Mutating an Antibody Fv Against an Archaeal PadR Domain

The target is the transcription regulator PadR N-terminal domain-containing protein of an archaeon, and the binder is an antibody Fv. All structures here are computed, and every reported effect rests on a model's assessment of the interface rather than on measurement.

Target sequence: MDNLSIKILKHLKKHENEDTYQIIVDLGFSAKTGGKIRYRLRKLEVEKYIKKSGKLSGGYGKSKRFFIWNITQKGRNILKK

Starting design: VH: QVQLVQSGAEVKKPGSSVKVSCKASGGDFSNRVISWVRQAPGQGLEWMGSILPVFGDTNYAQKFQGRVTITADESTSTAYMELSSLRSEDTAVYYCARVRTFAMAHWGQGTLVTVSS VL: DIQMTQSPSSVSASVGDRVTITCRASQGIDLGLNWYQQKPGKAPKLLIYAANFLQSGVPSRFSGSGSGTDFTLTISSLQPEDFATYYCQQIKLPPTFGQGTKVEIK

Computed backbone of the complex, before any changes:
Amino acid sequence: MDNLSIKILKHLKKHENEDTYQIIVDLGFSAKTGGKIRYRLRKLEVEKYIKKSGKLSGGYGKSKRFFIWNITQKGRNILKK
Amino acid sequence: QVQLVQSGAEVKKPGSSVKVSCKASGGDFSNRVISWVRQAPGQGLEWMGSILPVFGDTNYAQKFQGRVTITADESTSTAYMELSSLRSEDTAVYYCARVRTFAMAHWGQGTLVTVSS
Amino acid sequence: DIQMTQSPSSVSASVGDRVTITCRASQGIDLGLNWYQQKPGKAPKLLIYAANFLQSGVPSRFSGSGSGTDFTLTISSLQPEDFATYYCQQIKLPPTFGQGTKVEIK
């Protein structure tokens, strides 16, 4: 598991019901460079470390859709190692 | 714990400007959207604009475009809202609020601005 | 702009009552709706975000439901401290608020 994935999981362990935009900004990325975060979120979801809890659009004046994310028990377990 | 402390009440004449400050503590300032919302006496809530301090990104309500300027100073964790060409209908309590998950989760105490001749 | 219409404008209720406030958006807003409580002379306080998520520190008697255009705030058993004005707010640009619902003691 790479360093960025661990940062995302630690962030979601601390912050329930967190949206994609806030994750991008909190980890030091911009809207232009946030593609790394979006790609990693998809991979973590496919591997069942995180799950979507909702969808928001139009927030912060952005047209892109932003999912609400939560860490799963599998995600919490991998952080214990 | 996040705290937002605003500058004190002001009495202004029509045609002048006002600049309200909003100092944040107890949380990350630069990475959170700060919104400004006003409330005229006995009235509801009206969004004026917002800033994301780390990038200086602003959005303004069309009603206030050209009269409102929102800025942030990361070194002091302080946001500012300046409203120019004041009129009597600008008499209101002005709030700053810190946004998380698209919600105004933490609010300043409010600043009463009274515009009278 | 998206217009938010709350109903009722006011409600007179007793301690222990179930209170329901509705909010309708002029167009679809998905789950992008927040609820605030405001007491006289105080700043608003966030209760519910993203239609149905309870803000930390808010009592569980508050709940939100709905999606799209129709949303509801429910207070399951009204307490003395719940007499206030309640606002819904949608998150799209520009954010807009409902006109408010005043909950008064009967």
């Amino acid at each position: 598991m790479d360093n960025l994935s661990i940062k995302i999981l630690k962030h979601l362990k601390k912050h329930e019901n967190e949206d994609t935009y806030q994750i991008i900004v909190d980890l030091g990325f911009s809207a232009k460079t946030g593609g790394k975060i979006r790609y990693r979120l998809r991979k973590l979801e496919v591997e069942k470390y995180i799950k979507k809890s909702g969808k928001l659009s139009g927030g912060y004046g952005k047209s892109k859709r932003f999912f609400i994310w939560n860490i799963t028990q599998k995600g919490r377990n991998i952080l214990k190692k | 714990q996040v705290q937002l402390v605003q500058s004190g009440a002001e009495v202004k004449k029509p045609g002048s400007s006002v600049k309200v400050s909003c100092k944040a503590s107890g949380g990350d300032f630069s990475n959170r959207v700060i919104s400004w919302v006003r409330q005229a006496p006995g009235q509801g809530l009206e969004w004026m604009g917002s800033i994301l301090p780390v990038f200086g990104d602003t959005n303004y309500a069309q009603k206030f475009q050209g009269r409102v300027t929102i800025t942030a100073d990361e070194s002091t964790s302080t946001a500012y809202m300046e409203l120019s060409s004041l009129r009597s209908e600008d008499t209101a309590v002005y709030y700053c609020a810190r946004v998380r998950t698209f919600a105004m989760a933490h609010w300043g105490q409010g600043t009463l601005v009274t515009v009278s001749s | 702009d998206i217009q938010m219409t709350q109903s009722p404008s006011s409600v007179s209720a007793s301690v222990g009552d179930r209170v329901t406030i509705t909010c309708r958006a002029s167009q679809g807003i998905d789950l992008g709706l927040n609820w605030y409580q405001q007491k006289p002379g105080k700043a608003p306080k966030l209760l519910i975000y993203a239609a149905n998520f309870l803000q930390s520190g808010v009592p569980s008697r508050f709940s939100g439901s709905g999606s799209g255009t129709d949303f509801t705030l429910t207070i399951s058993s009204l307490q003395p401290e719940d007499f206030a004005t309640y606002y819904c707010q949608q998150i799209k640009l520009p954010p807009t608020f409902g006109q408010g619902t005043k909950v008064e003691i009967k």

Residues are numbered sequentially along each chain, without an antibody numbering scheme. In the starting model, VH CDR-H1 and CDR-H2 lie against the target helix bearing Gln22, Val25 and Asp26. CDR-H3 places Phe102 beside target Leu56 and Tyr60, while VL meets the strand residues Asn17 and Ile68 and the glycine-rich loop from Ser57 to Gly61. Each variant is made from, and compared with, the best design so far, called the parent sequence.

1. VL leucine 93, in CDR-L3, rests on target Gly61 and is changed to phenylalanine. Predicted binding is essentially unchanged, and the parent sequence stays. The ring lies on the same glycine, apparently finding nothing more to touch.

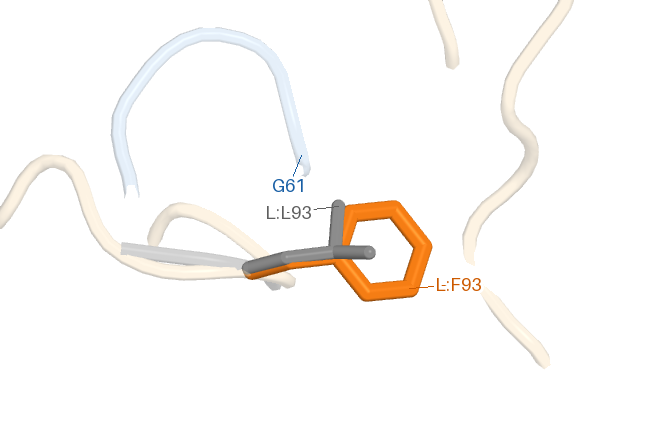
VL leucine 93 to phenylalanine beside target Gly61, with the old side chain gray, the new one orange and the target blue. Each close-up shows one of several predicted models, with close polar atoms joined by dashes; a bond that most other predictions lack is treated as absent in the text.

2. VL phenylalanine 53, in CDR-L2, lies against target Asn17 and Ile68 and becomes isoleucine. In the model, the variant appears to bind about as tightly, and it is not kept. Ile53 retains Asn17 but loses Ile68, while VL Lys92 picks up target Ser57. An aromatic ring seems dispensable here.

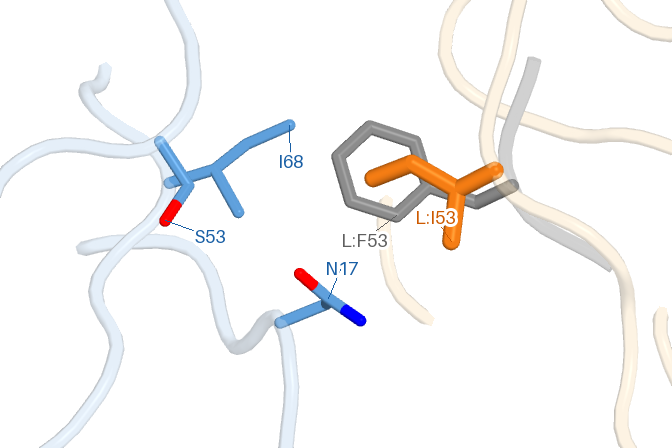
VL phenylalanine 53 to isoleucine, with target Asn17, Ser53 and Ile68.

3. VH phenylalanine 102 goes to glycine, and VL framework tyrosine 49 to glutamate. Phe102 nestles among target Asp19, Leu56, Gly59, Tyr60 and Phe66; Tyr49 touches and hydrogen-bonds to target Asn17. The pair is predicted to be highly detrimental and is discarded. The model can no longer place the Fv reliably. Glycine presumably empties a largely hydrophobic site, and glutamate brings negative charge near target Glu16 and Glu18, but their effects cannot be separated.

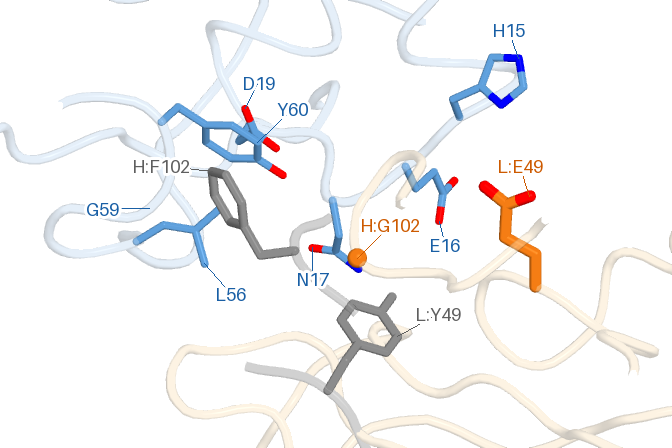
VH phenylalanine 102 to glycine and VL tyrosine 49 to glutamate, with target Glu16, Asn17, Leu56 and Tyr60.

4. This variant combines VH phenylalanine 55 to leucine and phenylalanine 102 to valine with VL tyrosine 49 to glutamine and isoleucine 91 to lysine. Phe55 contacts target Ser30, Ile91 contacts target Leu56, and the others sit as before. The combination is computed to be very unfavorable and is dropped. No dependable complex emerges. Valine may be too small for its site, or lysine poorly suited to a leucine neighbor, though no single mutation can be blamed.

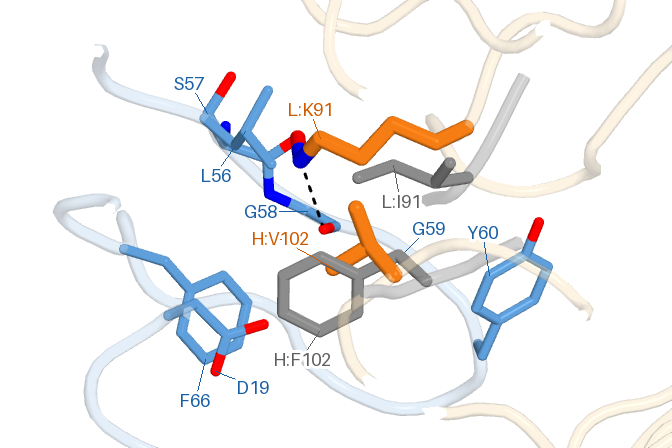
VH phenylalanine 102 to valine and VL isoleucine 91 to lysine, with target Leu56, Tyr60 and Phe66.

5. VL leucine 31, in CDR-L1, only grazes the target strand from Gly54 to Leu56. When it is changed to glutamine, predicted binding improves, and the variant becomes the parent sequence. Gln31 packs against target Gly54 and hydrogen-bonds to the backbone of Lys55. An exposed strand offers polar groups that an amide can satisfy and a leucine side chain cannot, which probably explains the gain. VH Phe102 also reaches target Tyr21, and VL Ile91 reaches Gly59.

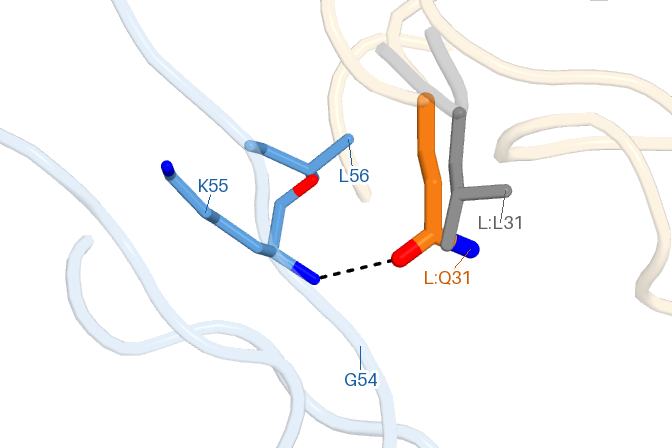
VL leucine 31 to glutamine, with target Gly54, Lys55 and Leu56.

6. VH serine 35 becomes threonine, VH leucine 52 tyrosine, VL glutamine 31 tyrosine and VL tyrosine 49 serine. Ser35 has no consistent target partner, Leu52 leans on target Val25, and Gln31 and Tyr49 bond to target Lys55 and Asn17. The predicted outcome is a large loss of affinity, so the parent sequence stands. The binding mode becomes uncertain. Lost hydrogen bonds and crowding by the new rings are both plausible causes.

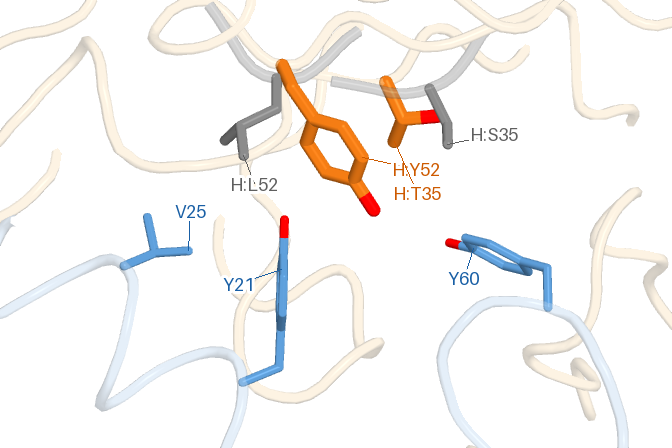
VH leucine 52 to tyrosine and serine 35 to threonine, with target Tyr21, Val25 and Tyr60.

7. VH phenylalanine 102, now touching target Tyr21 as well as its original neighbors, is changed to methionine. Modelled binding stays about level, and the mutation is not adopted. Met102 keeps target Tyr21, Gly59, Tyr60 and Phe66 but lets go of Asp19 and Leu56, and VH Val33 leaves Tyr60. A long, flexible hydrophobic side chain can evidently stand in for the ring.

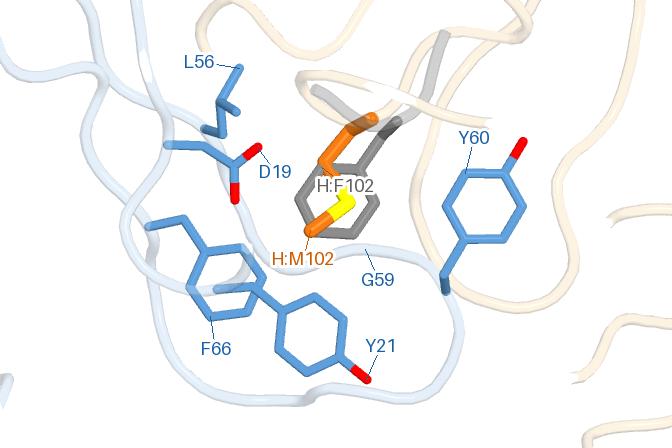
VH phenylalanine 102 to methionine, with target Tyr21, Leu56, Tyr60 and Phe66.

8. VH arginine 100, salt-bridged to target Glu18, goes to lysine, and VL tyrosine 49, on target Asn17, goes to arginine. The variant appears in the model to bind less tightly and is set aside. Lys100 lies against target Gln22 without the salt bridge, while Arg49 bonds to the backbone of Glu16 and Asn17. VH Asn31 and Arg32 lose Gln22, and VH Thr101 shifts to it from target Ile68. Keeping a positive charge at VH 100 does not preserve the ion pair, although either mutation could cause the decline.

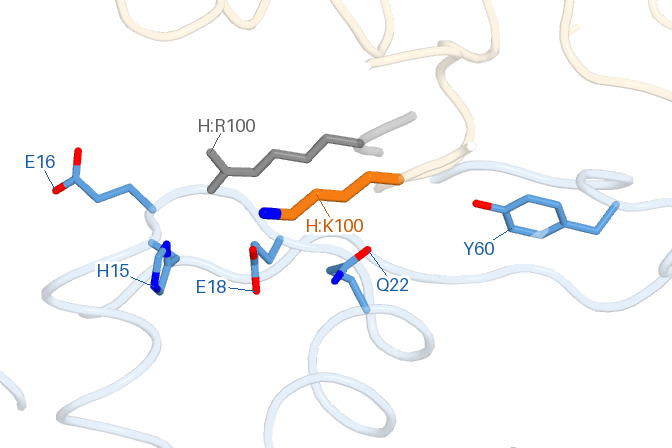
VH arginine 100 to lysine, with target Glu16, Glu18 and Gln22.

9. The mutations are VH leucine 52 to isoleucine, phenylalanine 55 to leucine and arginine 100 to threonine, plus VL leucine 93 to isoleucine. The old residues meet target Val25, Ser30, Glu18 and Gly61, respectively. The set is predicted to be strongly detrimental and is not retained. Ile52 only brushes target Lys62, Leu55 has no lasting partner, Thr100 rests on Gln22, and Ile93 moves to Tyr60. Losing CDR-H2 packing together with the salt bridge is a likely explanation.

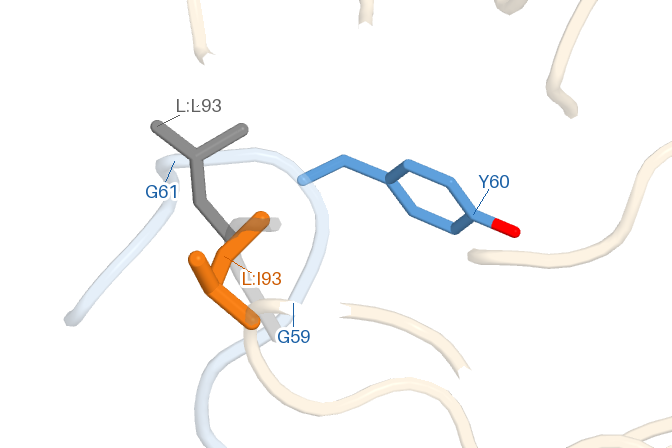
VL leucine 93 to isoleucine, with target Gly59, Tyr60 and Gly61.

10. VL lysine 92, against target Gly58, becomes alanine, and VL leucine 93, against Gly61, becomes phenylalanine. The pair is favorable for predicted binding and enters the parent sequence. Ala92 skims target Ser57 and Gly59, Phe93 stays on Gly61, and VH Phe55 gains target Phe29. Phe93 alone was neutral in an earlier background, so removing the lysine near a target segment rich in basic residues may help. Alanine is not tested alone, however, and the contacts offer little explanation.

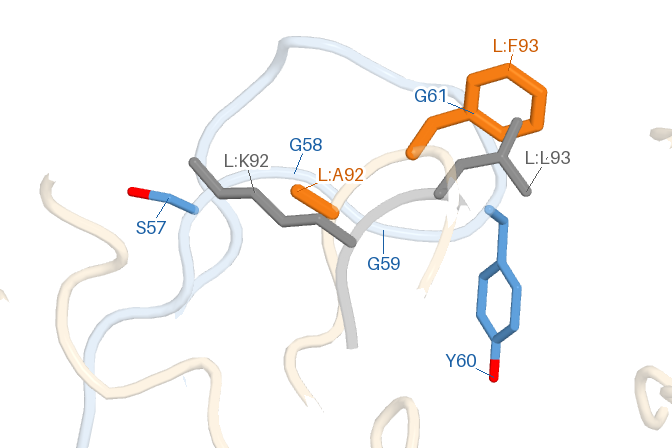
VL lysine 92 to alanine and leucine 93 to phenylalanine, with target Ser57 through Gly61.

11. VL isoleucine 91, in CDR-L3, packs against target Leu56. When valine replaces it, predicted binding holds steady, and the parent sequence is retained. Val91 loses Leu56 and only grazes the loop from Ser57 to Tyr60, while VL Ile29 gains a backbone hydrogen bond to target Ser57. The lost packing may be minor or offset by this bond.

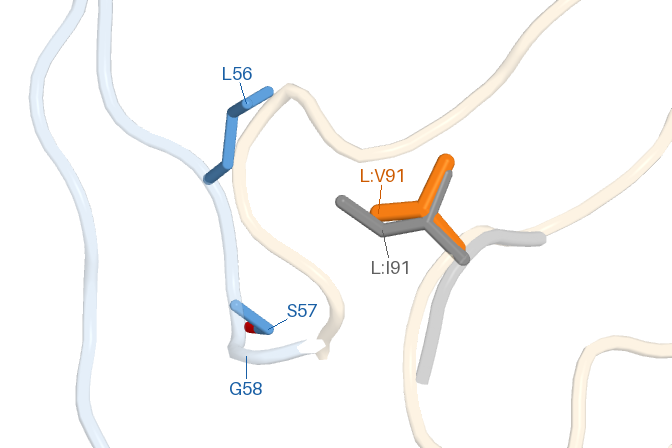
VL isoleucine 91 to valine, with target Leu56, Ser57 and Gly58.

12. VL glutamine 31, which covers target Gly54 and hydrogen-bonds to the Lys55 backbone, is changed to asparagine. The predicted outcome is a loss of affinity, and glutamine stays. Asn31 makes only faint contact with target Lys55 and Leu56, without the hydrogen bonds. It has the same amide on a side chain one methylene shorter, so reach seems to matter as well as polarity.

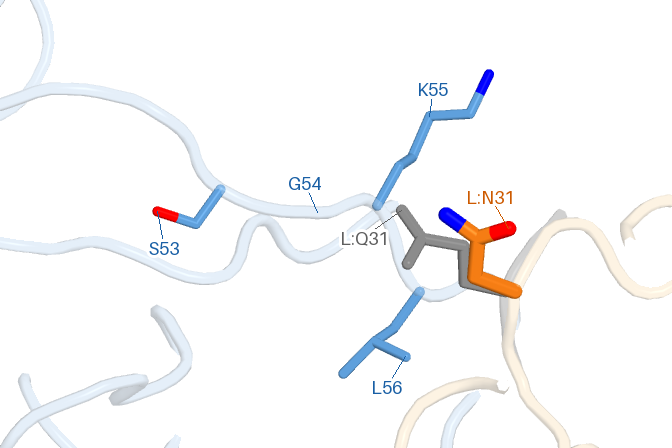
VL glutamine 31 to asparagine, with target Gly54, Lys55 and Leu56.

13. VH phenylalanine 102 to methionine is combined with VL isoleucine 29 to valine, phenylalanine 53 to lysine and isoleucine 91 to valine. Phe102 fills the site by target Tyr60, Ile29 grazes target Ser57, Phe53 lies on target Asn17, Ser53 and Ile68, and Ile91 touches target Leu56. Computed binding improves, and the variant becomes the parent sequence. Met102 contacts target Leu56, Gly58 to Tyr60 and Phe66, and forms a backbone hydrogen bond to Tyr60. Lys53 keeps Asn17 and Ile68 and bonds to the target Ser53 backbone. Both valines barely reach the loop, and VH Leu52 gains target Tyr21. The new hydrogen bonds may contribute, but Met102 and Val91 were each neutral alone, and no mutation can be credited individually.

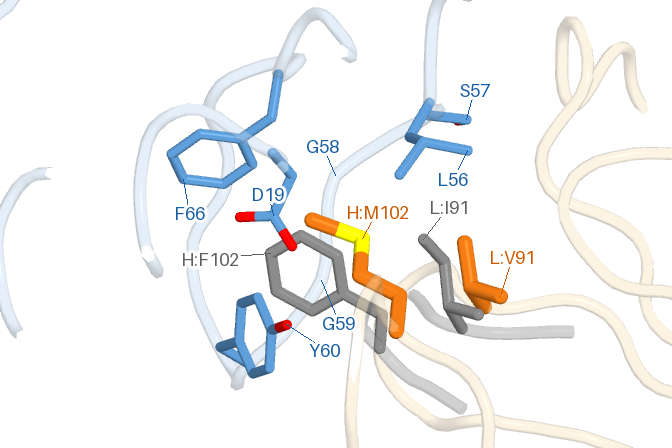
VH phenylalanine 102 to methionine and VL isoleucine 91 to valine, with target Leu56, Gly58, Tyr60 and Phe66.

14. VL lysine 53, lying across target Asn17 and Ile68, goes to arginine, and VL valine 91, at the edge of the target loop, goes to alanine. The modelled variant appears to bind less tightly and is not kept. Arg53 hydrogen-bonds to target Asn17 and the Ser53 backbone but loses the packing, Ala91 scarcely meets Gly58 and Gly59, and VL Asp30 bonds to target Ser57. Isoleucine at position 53 lost Ile68 without penalty, so these contacts do not clearly explain the decline.

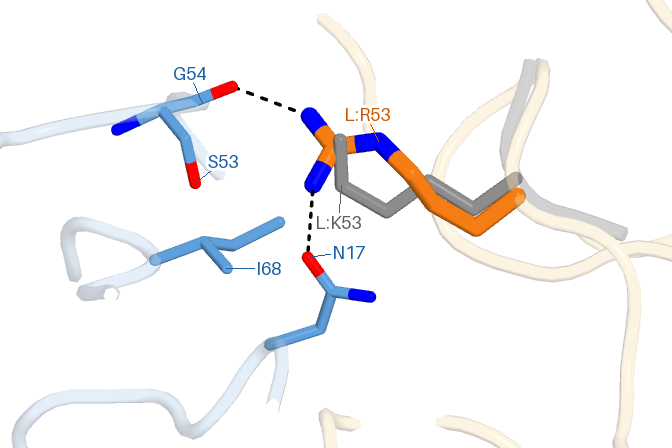
VL lysine 53 to arginine, with target Asn17, Ser53 and Ile68.

15. VH arginine 32, salt-bridged to target Asp26, becomes asparagine, and VH methionine 102, among target Leu56, Tyr60 and Phe66, becomes isoleucine. The pair is predicted to be neutral, and the parent sequence stays. Asn32 hydrogen-bonds to target Gln22, and Ile102 keeps Leu56 and Tyr60, including the backbone bond. VH Arg100 takes over Asp26 and VH Thr101 bonds to target Glu18, perhaps compensating for lost contacts, which include the salt bridge from VL Asp30 to target Arg65.

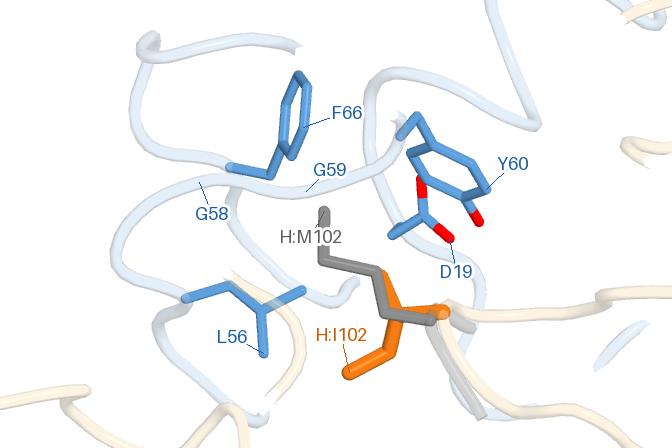
VH methionine 102 to isoleucine, with target Leu56, Tyr60 and Phe66.

The best design is variant 13, which has a confidently modelled interface and is predicted to bind far better than the start. It carries VH Met102 and VL Val29, Gln31, Lys53, Val91, Ala92 and Phe93.

Final design: VH: QVQLVQSGAEVKKPGSSVKVSCKASGGDFSNRVISWVRQAPGQGLEWMGSILPVFGDTNYAQKFQGRVTITADESTSTAYMELSSLRSEDTAVYYCARVRTMAMAHWGQGTLVTVSS VL: DIQMTQSPSSVSASVGDRVTITCRASQGVDQGLNWYQQKPGKAPKLLIYAANKLQSGVPSRFSGSGSGTDFTLTISSLQPEDFATYYCQQVAFPPTFGQGTKVEIK

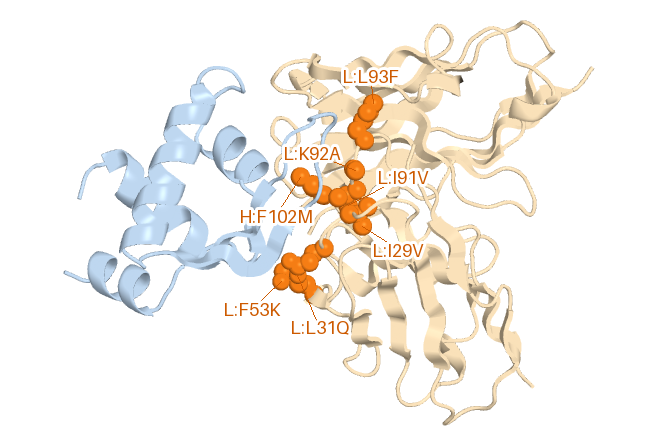
The final complex, with the target pale blue, the binder pale orange and side chains that differ from the start as orange spheres.

The predictions favor a hydrophobic center with polar contacts around it. VH 102 suits a sizeable nonpolar side chain, such as methionine or phenylalanine, against target Leu56, Tyr60 and Phe66. VL 31 gives the clearest result, favoring glutamine, whose amide reaches the target Lys55 backbone, over leucine or asparagine. The best model also has VH Arg100 paired with target Glu18, VH Leu52 and Phe55 on target Val25 and Ser30, VL Tyr49 and Lys53 around target Asn17, and VL Ala92 and Phe93 beside the glycine-rich loop.

The predictions argue against shortening VL Gln31. They also disfavor glycine or valine at VH 102 and replacing VH Arg100, Leu52, Phe55 or VL Tyr49, although these warnings come only from variants with several mutations.